# Interface mutations in an antibody Fv against a Streptomyces antitermination regulator

A binder to this site on a Streptomyces antitermination regulator has to accommodate opposite charges at close quarters. The largely helical surface places acidic side chains beside arginines, with nonpolar residues and exposed backbone nearby, so a charge that complements one target residue may repel its neighbor.

Target sequence: MHSSRPQARFVKLSAAADRVSTTLEQAERSGLRRVLTSQAMIHMAEGALIVLGPMPTEDARRALADTARALNAHVHVVAEHVLNLVQGAAVPDSVFDELHRVLTRYRRDVPNDRSG

Starting Fv sequences: VH: QVQLVQSGAEVKKPGASVKVSCKAFGYTFTSHRIHWVRQAPGQGLEWVGWIDPDAGYTNYAQKFQGRVTMTRDTSISTAYMELSRLRSDDTAVYYCARHDSRRLALDIWGQGTMVTVSS VL: DIQMTQSPSSVSASVGDRVTIACRASESISDILNWYQQRPGKAPQLLIYAASNLQSGVPSRFSGSGSGTDFTLTINSLQPEDFATYYCQQDLNYPTTFGGGTKLEIK

Predicted starting complex, target first:
């Protein structure tokens, strides 16, 4: 069941975002809070890509932008997909494929010491 | 048996639009992207774009941005490509092809649809 | 855009010959390089993916090699049904691009 990756990925992504930002959704009467939540997701997704590559921070930022461009989607939507992927939730196959390309493009062959 | 079956040949005048269909058989339609690739008579292959039938994401080659629209109807496992404001140099065979995510390659191709644009 | 340059543009060879077709990318594409065969009047068919992996059902006389920018397709012991045009394709960067094709004619 868990491995099926159902077609409700965007609905699950929204639900996962609701869990993380429940208080912020209640307060979304302020457009500033929505902007800050989106930036936090983008930064967390960059952090995930830094580890997954591995890749430098600037390349993680470019990888998200490249993925968003390839999908014709906003960067925060891609960030939500990345966060769902690393949490074991399903993502669309096109997202998975585009992440495979950007990981291939930007990865560095560095030792996985995490201190570097 | 996995296959893609395309709609029949079209003859159009300059300025018209054409919509080509691509029906999938033998696999879960929403599990693979559909690419569109065209080939002018006597020429090579030119990528037009793709659609993700699950999420509805699309990607179009810059040359076609603003003239091409890719859609799908998952209830009948069919992808569509519509090309508008046709010109004579749009005369080509238009192929749909399935993308295999593990291979990053176009592993199944439709038979092609000839689109002829002539005044 | 990544330009894919194929050579030669055409080649004539005899049944039983070994034929090598080259494909060069204008920048590194790792091993994300595919080869397609298109017989006259037919749709293209995938031969090789990821530079060197043979697609299911493709005869073992076909092989691919290369990584980075320089790639080759080799056909050992050429057969009459190998009369076709061959295309390489990179799928690492958008737009995905094809080589110009190599037409193989059997003498």
């Amino acid at each position: 069941m868990h491995s099926s990756r159902p077609q409700a990925r965007f609905v699950k992504l929204s639900a996962a975002a609701d869990r993380v930002s429940t208080t912020l959704e209640q307060a979304e009467r302020s457009g500033l809070r929505r902007v800050l939540t989106s930036q936090a997701m983008i930064h967390m997704a960059e952090g995930a890509l830094i580890v997954l590559g591995p890749m430098p921070t600037e390349d993680a930022r470019r990888a998200l932008a490249d993925t968003a461009r390839a999908l014709n989607a906003h960067v925060h939507v891609v960030a939500e997909h990345v966060l769902n992927l690393v949490q074991g939730a399903a993502v669309p196959d096109s997202v998975f494929d585009e992440l495979h390309r950007v990981l291939t493009r930007y990865r560095r062959d560095v030792p996985n010491d995490r201190s570097g | 048996q996995v296959q893609l079956v395309q709609s029949g040949a079209e003859v159009k005048k300059p300025g018209a639009s054409v919509k080509v269909s691509c029906k999938a058989f033998g696999y879960t339609f929403t599990s693979h992207r559909i690419h569109w690739v065209r080939q002018a008579p006597g020429q090579g292959l030119e990528w037009v774009g793709w659609i993700d039938p699950d999420a509805g994401y699309t990607n179009y080659a810059q040359k076609f941005q603003g003239r091409v629209t890719m859609t799908r109807d998952t209830s009948i496992s069919t992808a569509y490509m519509e090309l508008s404001r046709l010109r004579s140099d749009d005369t080509a065979v238009y192929y749909c092809a399935r993308h295999d995510s593990r291979r990053l390659a176009l592993d199944i191709w439709g038979q092609g649809t000839m689109v002829t644009v002539s005044s | 855009d990544i330009q894919m340059t194929q050579s030669p543009s055409s080649v004539s060879a005899s049944v039983g010959d070994r034929v090598t077709i080259a494909c060069r990318a204008s920048e590194s594409i790792s091993d994300i390089l595919n080869w397609y065969q298109q017989r006259p009047g037919k749709a293209p068919q995938l031969l090789i993916y990821a530079a060197s992996n043979l697609q299911s059902g493709v005869p073992s006389r076909f092989s691919g090699s290369g990584s980075g920018t320089d790639f080759t397709l080799t056909i050992n012991s050429l057969q009459p049904e190998d009369f076709a045009t061959y295309y390489c394709q990179q799928d690492l960067n958008y737009p995905t691009t094809f080589g110009g094709g190599t037409k193989l004619e059997i003498k």

Residues are numbered sequentially along each chain, without an antibody numbering scheme. Every structure and change in binding described here is computed, and none is measured. Each trial mutates the working design, meaning the best so far, and is compared with it.

## Trial 1: heavy-chain Y57F and light-chain D91L

Heavy-chain Y57, in CDR-H2, rests against target L71 and hydrogen-bonds to H81. Light-chain D91, in CDR-L3, makes a salt bridge and a backbone hydrogen bond with target R101. The mutations remove a hydroxyl and a negative charge, respectively.

The variant comes out about level in the prediction and is not retained. Its placement on the target is uncertain, so the tie does not establish that either polar group is dispensable.

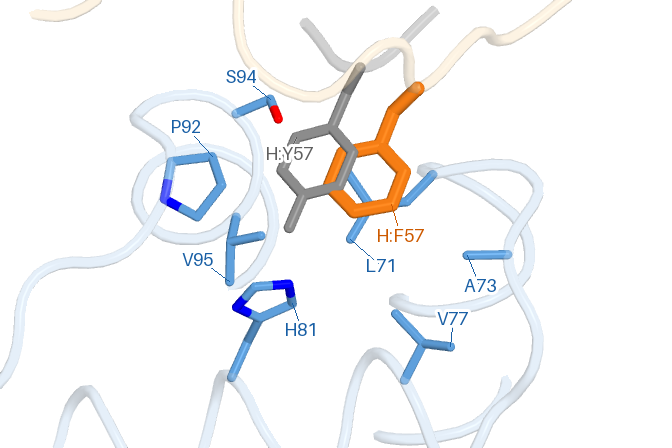
Heavy-chain Y57F, with the old side chain in gray, the new one in orange, and target residues including L71, V77 and H81 in blue. Each close-up shows one of several predicted models, with close polar atoms joined by dashes; the description keeps to bonds found in a majority of the models.

## Trial 2: heavy-chain A55L and Y57N

Heavy-chain A55, which touches target P92, grows to leucine, while heavy-chain Y57 exchanges the ring beside target L71 and H81 for a short amide.

This pair gives a poorer predicted binder and is set aside. No reliable pose is available. Crowding near P92 and loss of aromatic packing are both plausible causes, which this trial cannot separate.

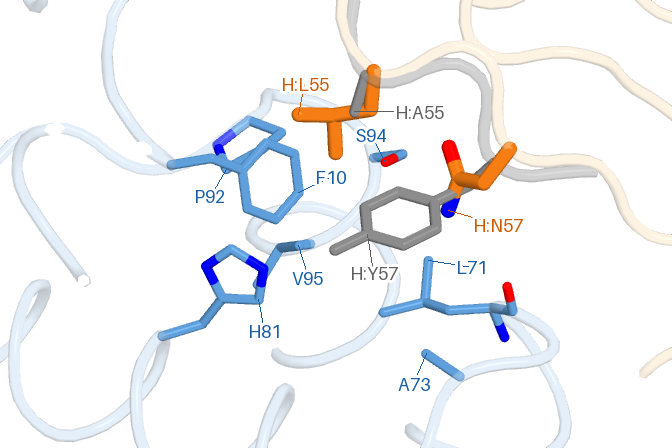
Heavy-chain A55L and Y57N, overlaid on the earlier design's pose near target L71, H81 and P92.

## Trial 3: heavy-chain T58F

Heavy-chain T58, in CDR-H2, only grazes target A70, L71 and N72. Phenylalanine replaces its small, branched side chain with a ring.

The variant is superior by the score and becomes the working design. F58 lies against target N72 and forms a backbone hydrogen bond with it, and heavy-chain S101 gains packing against target D97. The flat ring probably offers a good surface for the planar amide of N72.

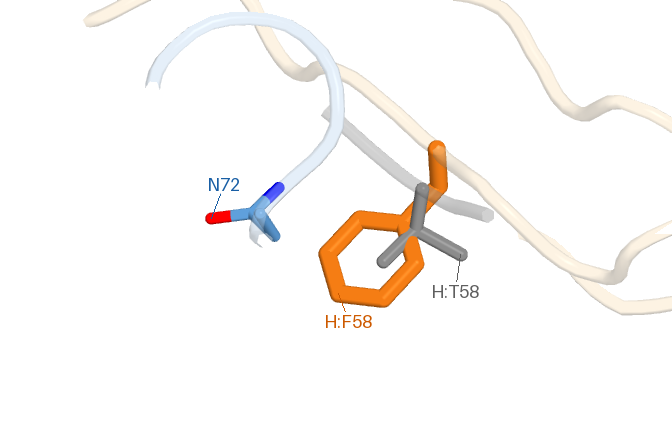
Heavy-chain T58F beside target N72.

## Trial 4: heavy-chain S101L

In CDR-H3, heavy-chain S101 hydrogen-bonds to target D93 and contacts F96 and D97. Leucine is larger and has no hydroxyl.

Predicted binding is essentially unchanged, and serine stays. Leucine packs against the same residues without the hydrogen bond. Elsewhere, heavy-chain R33 gains hydrogen bonds to target S94, while heavy-chain W50 loses its packing there and heavy-chain D52 its bond to the S94 backbone. Heavy-chain H99 also loses contact with target D97. These gains and losses may cancel.

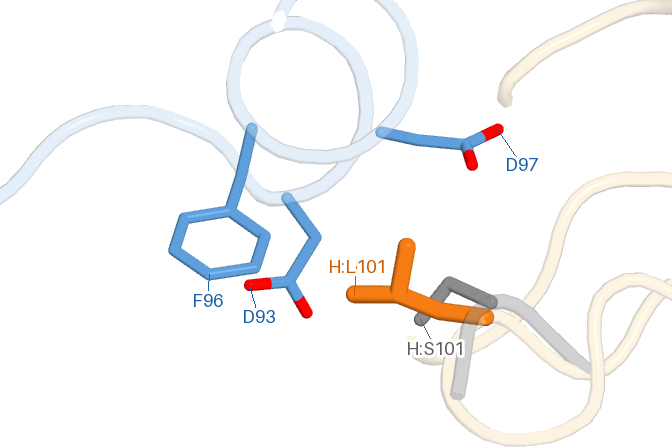
Heavy-chain S101L near target D93, F96 and D97, with the old binder overlaid on the new pose.

## Trial 5: light-chain S30N

Light-chain S30, in CDR-L1, makes only marginal contact with target T104. Asparagine extends its reach and remains polar.

The two designs are comparable by the score, so the mutation is not kept. N30 does settle against T104, but this peripheral contact appears to contribute little.

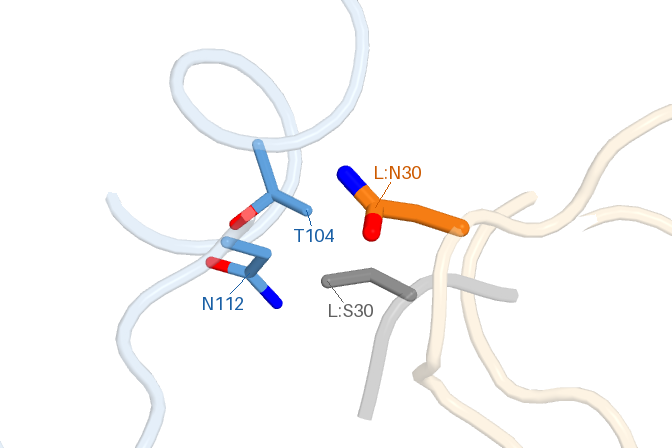
Light-chain S30N with target T104 and N112.

## Trial 6: heavy-chain D52R and light-chain Y94D

Heavy-chain D52, in CDR-H2, sits against target S94 and hydrogen-bonds to its side chain and backbone. Light-chain Y94, in CDR-L3, packs against target A70, E98 and R101, with hydrogen bonds to E98 and R101. One mutation reverses a charge, and the other replaces a ring with a short acid.

The variant comes out far behind in the prediction and is discarded, with no dependable model of its interface. Arginine may be too bulky beside S94, and aspartate may forfeit the ring's packing while repelling E98. Either mutation, or both, could be responsible.

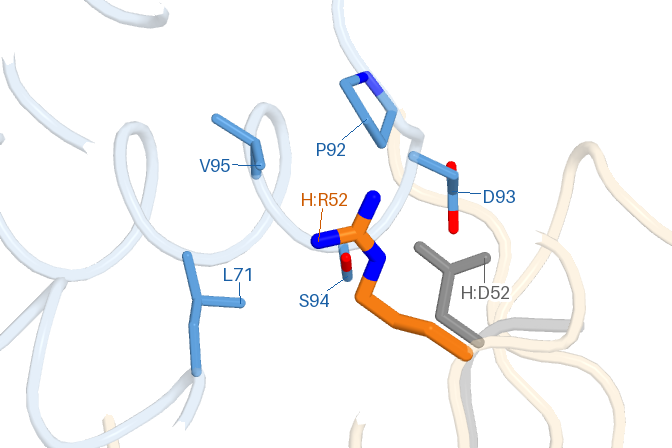
Heavy-chain D52R, overlaid on the earlier design's pose near target D93, S94 and V95.

## Trial 7: heavy-chain R102Q

Heavy-chain R102, in CDR-H3, just brushes target H100. Glutamine removes its positive charge.

The result is a similar predicted binder, and the working design stands. Q102 has no persistent target contact, which suggests that this position adds little to the interface.

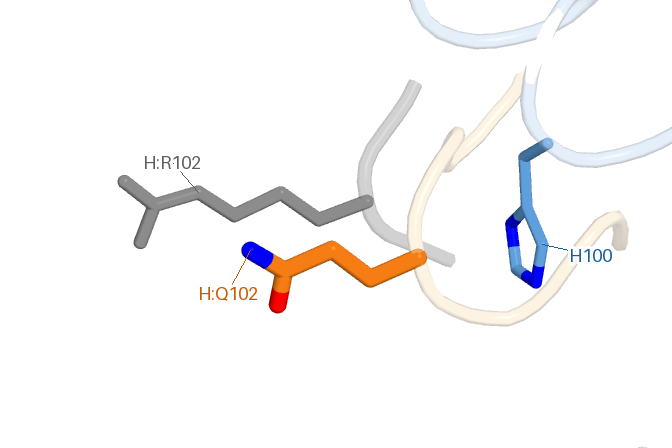
Heavy-chain R102Q with target H100.

## Trial 8: light-chain L92Y

Light-chain L92, in CDR-L3, lies against target T104 and R105 and hydrogen-bonds to R105 through its backbone. Tyrosine introduces a larger, aromatic side chain.

The prediction hardly distinguishes the two, and leucine remains. Y92 keeps the contacts with R105 but not T104, while heavy-chain Y57 gains packing against target A73 and V95. The backbone bond needs no particular side chain, which may help explain the tolerance.

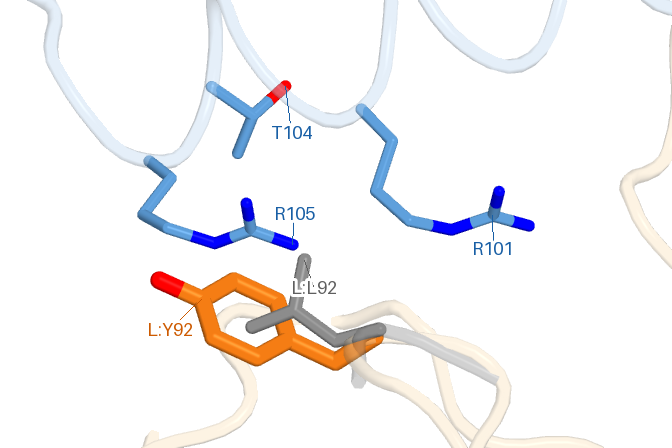
Light-chain L92Y near target R101, T104 and R105, with the old binder overlaid on the new pose.

## Trial 9: light-chain L92R

The same light-chain leucine, in contact with target T104 and R105, now becomes a flexible, positively charged arginine.

This variant is a better predicted binder and takes over as the working design. R92 only skims target R101 and R105, both of like charge. Heavy-chain Y57 gains packing against target A73 and V95, but it does so with light-chain L92Y too, without benefit. Heavy-chain R33 loses packing against target D97, heavy-chain D52 loses its bond to the target S94 backbone, and heavy-chain F58 loses its backbone bond to target N72. The contacts do not explain the improvement.

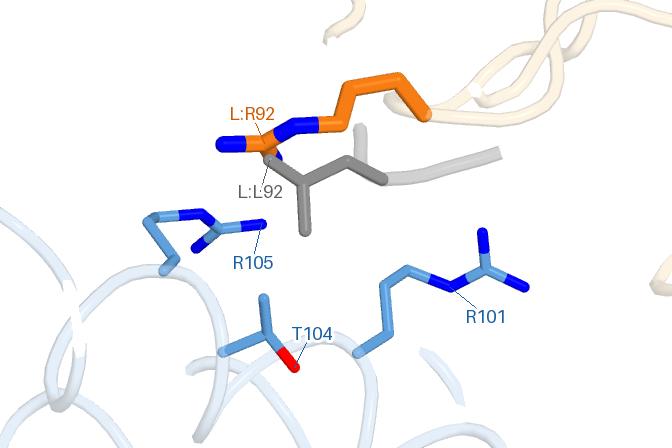
Light-chain L92R with target R101, T104 and R105.

## Trial 10: light-chain N93L

In the working design, light-chain N93 of CDR-L3 scarcely reaches target R105. Leucine is similar in size but nonpolar.

The mutation is inferior by the score and is dropped, even though L93 packs against R105. A hydrocarbon side chain is probably a poor partner for the arginine's charged end, so closer contact need not help.

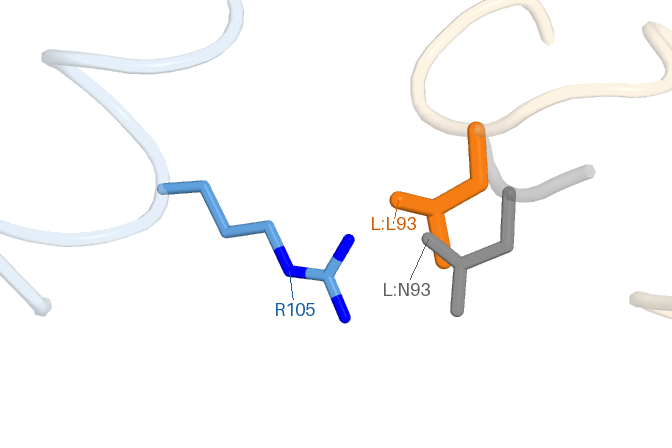
Light-chain N93L beside target R105.

## Trial 11: heavy-chain F58Y

Heavy-chain F58 rests against target N72, and tyrosine adds a hydroxyl to its ring.

The variant comes out roughly even in the prediction, leaving phenylalanine in place. Y58 also packs against N72, suggesting that the ring supplies the contact and the hydroxyl makes little difference.

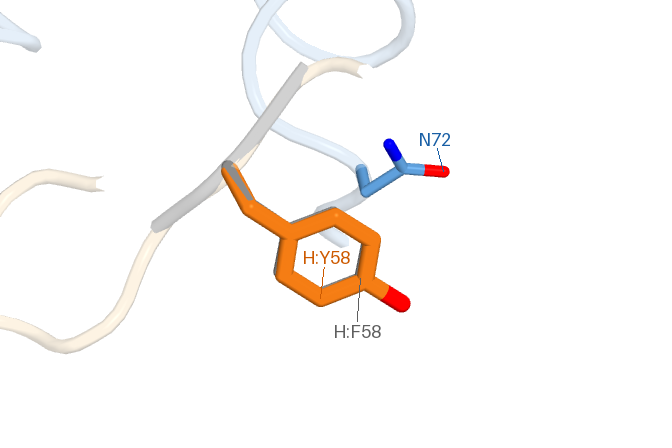
Heavy-chain F58Y beside target N72, with the old binder overlaid on the new pose.

## Trial 12: heavy-chain Y57N

Heavy-chain Y57 now covers target L71, A73, V77 and V95 while hydrogen-bonding to H81. Here asparagine replaces it with no accompanying mutation.

The result is a much poorer predicted binder, and tyrosine is retained. The variant cannot be placed with confidence. Asparagine can form hydrogen bonds, but it is likely too short and polar to cover this hydrophobic patch.

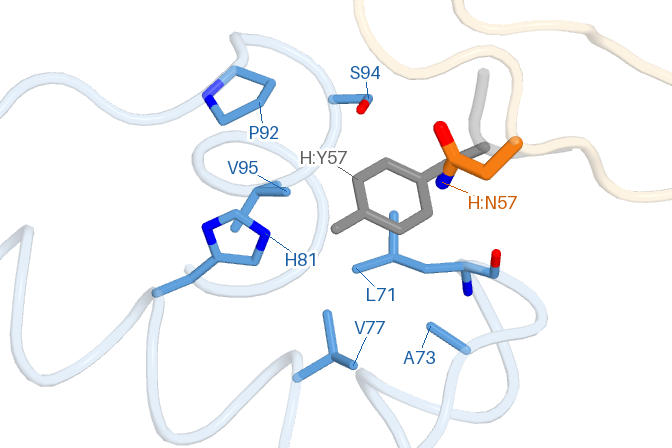
Heavy-chain Y57N, overlaid on the earlier design's pose near target L71, A73, V77, H81 and V95.

## Trial 13: heavy-chain F58L

Leucine replaces the heavy-chain F58 ring that contacts target N72, keeping the position hydrophobic.

By the score, this variant is far inferior, and it is not carried forward. Its pose is too uncertain to assign contacts, but the comparison with tyrosine suggests that hydrophobicity cannot substitute for an aromatic face.

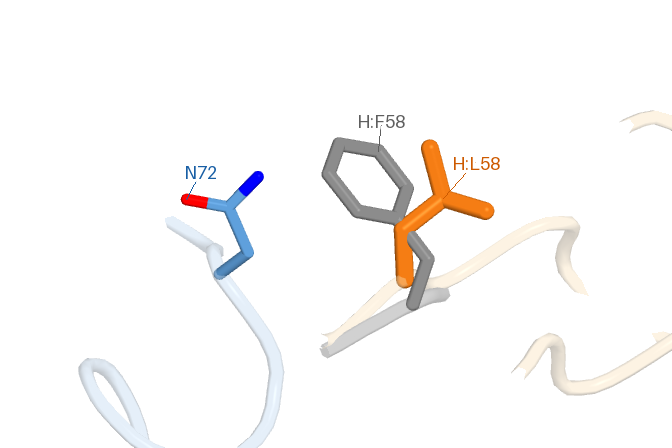
Heavy-chain F58L, overlaid on the earlier design's pose beside target N72.

## Trial 14: heavy-chain F58V

Heavy-chain F58, still against target N72, changes to valine, which is shorter than leucine and branches next to the backbone.

The prediction puts this variant far behind, so phenylalanine stays. Again no trustworthy pose emerges. Valine presumably lacks both the reach and the flat surface that the ring presents to N72.

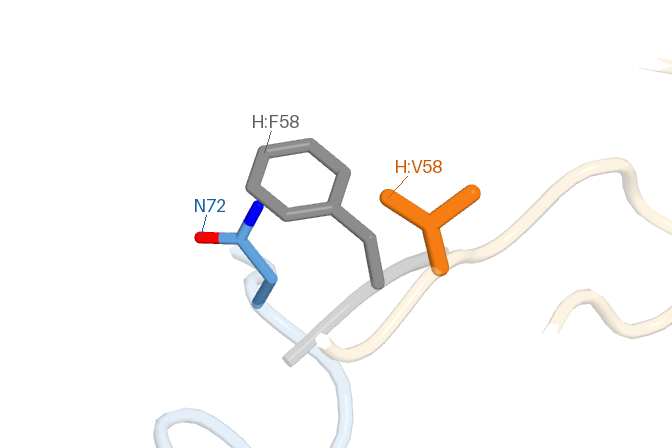
Heavy-chain F58V with target N72.

## Trial 15: light-chain I32A and N93D

Light-chain I32, in CDR-L1, has no stable target contact in the working design and is trimmed to alanine. Light-chain N93, at the fringe of target R105, becomes aspartate.

Together the mutations come out ahead in the prediction, and both enter the working design. D93 forms a salt bridge with R105, while A32 still lacks a lasting contact. Charge pairing is a plausible reason and fits the poorer result with leucine at light-chain position 93. Neither mutation is tested alone, however, so the gain belongs to the pair.

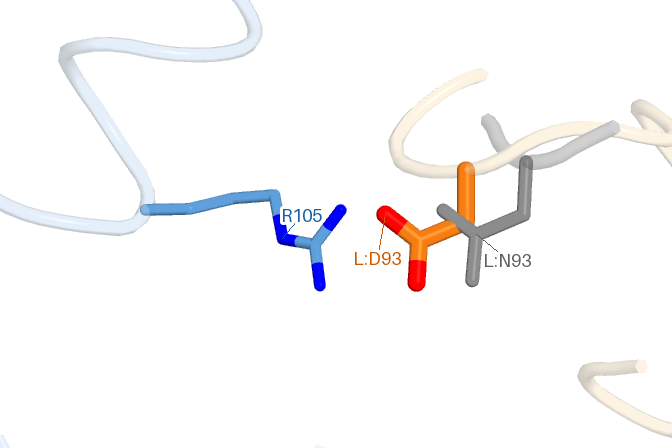
Light-chain N93D beside target R105.

## Trial 16: heavy-chain F58T

Heavy-chain F58, packed against target N72, reverts to the starting threonine, with the light-chain mutations in place.

The reversion is a poorer predicted binder and is not adopted. T58 makes only glancing contact with target A70, L71 and N72, consistent with the ring remaining useful in this background.

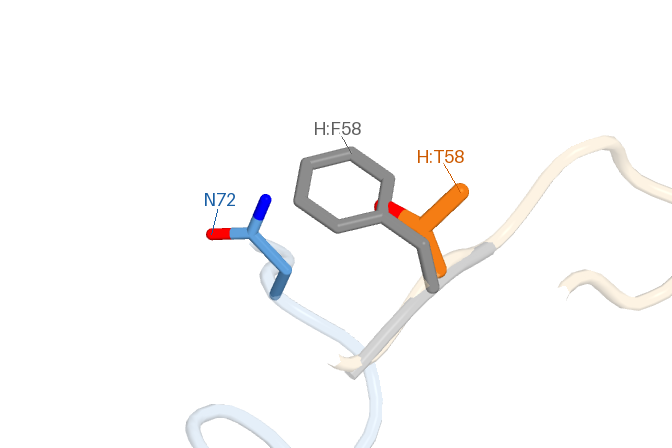
Heavy-chain F58T beside target N72.

## The design with heavy-chain T58F and light-chain I32A, L92R and N93D

The best design of the series carries these four mutations and is far superior to the starting Fv by the score. Its interface is modelled with moderate confidence.

Final Fv sequences: VH: QVQLVQSGAEVKKPGASVKVSCKAFGYTFTSHRIHWVRQAPGQGLEWVGWIDPDAGYFNYAQKFQGRVTMTRDTSISTAYMELSRLRSDDTAVYYCARHDSRRLALDIWGQGTMVTVSS VL: DIQMTQSPSSVSASVGDRVTIACRASESISDALNWYQQRPGKAPQLLIYAASNLQSGVPSRFSGSGSGTDFTLTINSLQPEDFATYYCQQDRDYPTTFGGGTKLEIK

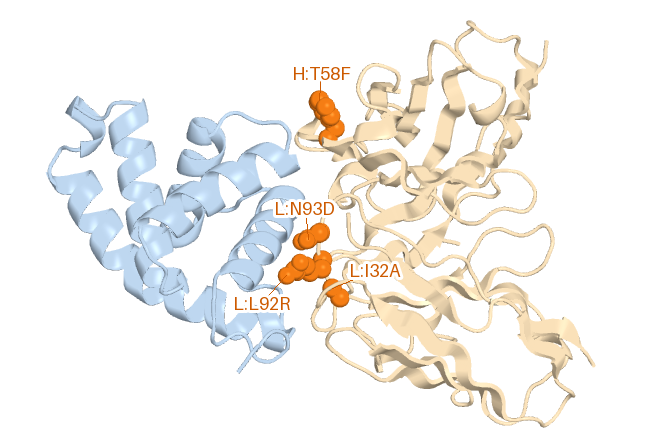
The whole final complex, with the target in pale blue, the binder in pale orange, and side chains that differ from the start as orange spheres.

## What the predictions favor at this site

In CDR-H2, the predictions favor adjacent aromatic residues: heavy-chain Y57 over the target's L71, A73, V77 and V95 patch, and phenylalanine or tyrosine at heavy-chain position 58 against target N72. Around them, heavy-chain W50 and D52 meet target S94, heavy-chain A55 touches target P92, and heavy-chain N59 bonds to the target A70 backbone, although no trial isolates their contributions.

Along the charged helix, the favored design mostly pairs opposite charges. Heavy-chain R33 bridges target D97 and E98, light-chain D91 meets target R101, and light-chain D93 meets target R105. Light-chain Y94 offers a ring and hydrogen bonds to target E98 and R101. These assignments rest on modelled contacts and paired mutations, and the need for D91 is particularly uncertain. Arginine is preferred at light-chain position 92 without a clear structural reason, while the mutations tried at heavy-chain positions 101 and 102 and light-chain position 30 matter little.

The predictions disfavor asparagine at heavy-chain position 57, branched nonaromatic residues at heavy-chain position 58, leucine at light-chain position 93, and heavy-chain D52R combined with light-chain Y94D. Overall, they favor aromatic surface around target L71 and N72, with polar or oppositely charged partners along the charged helix.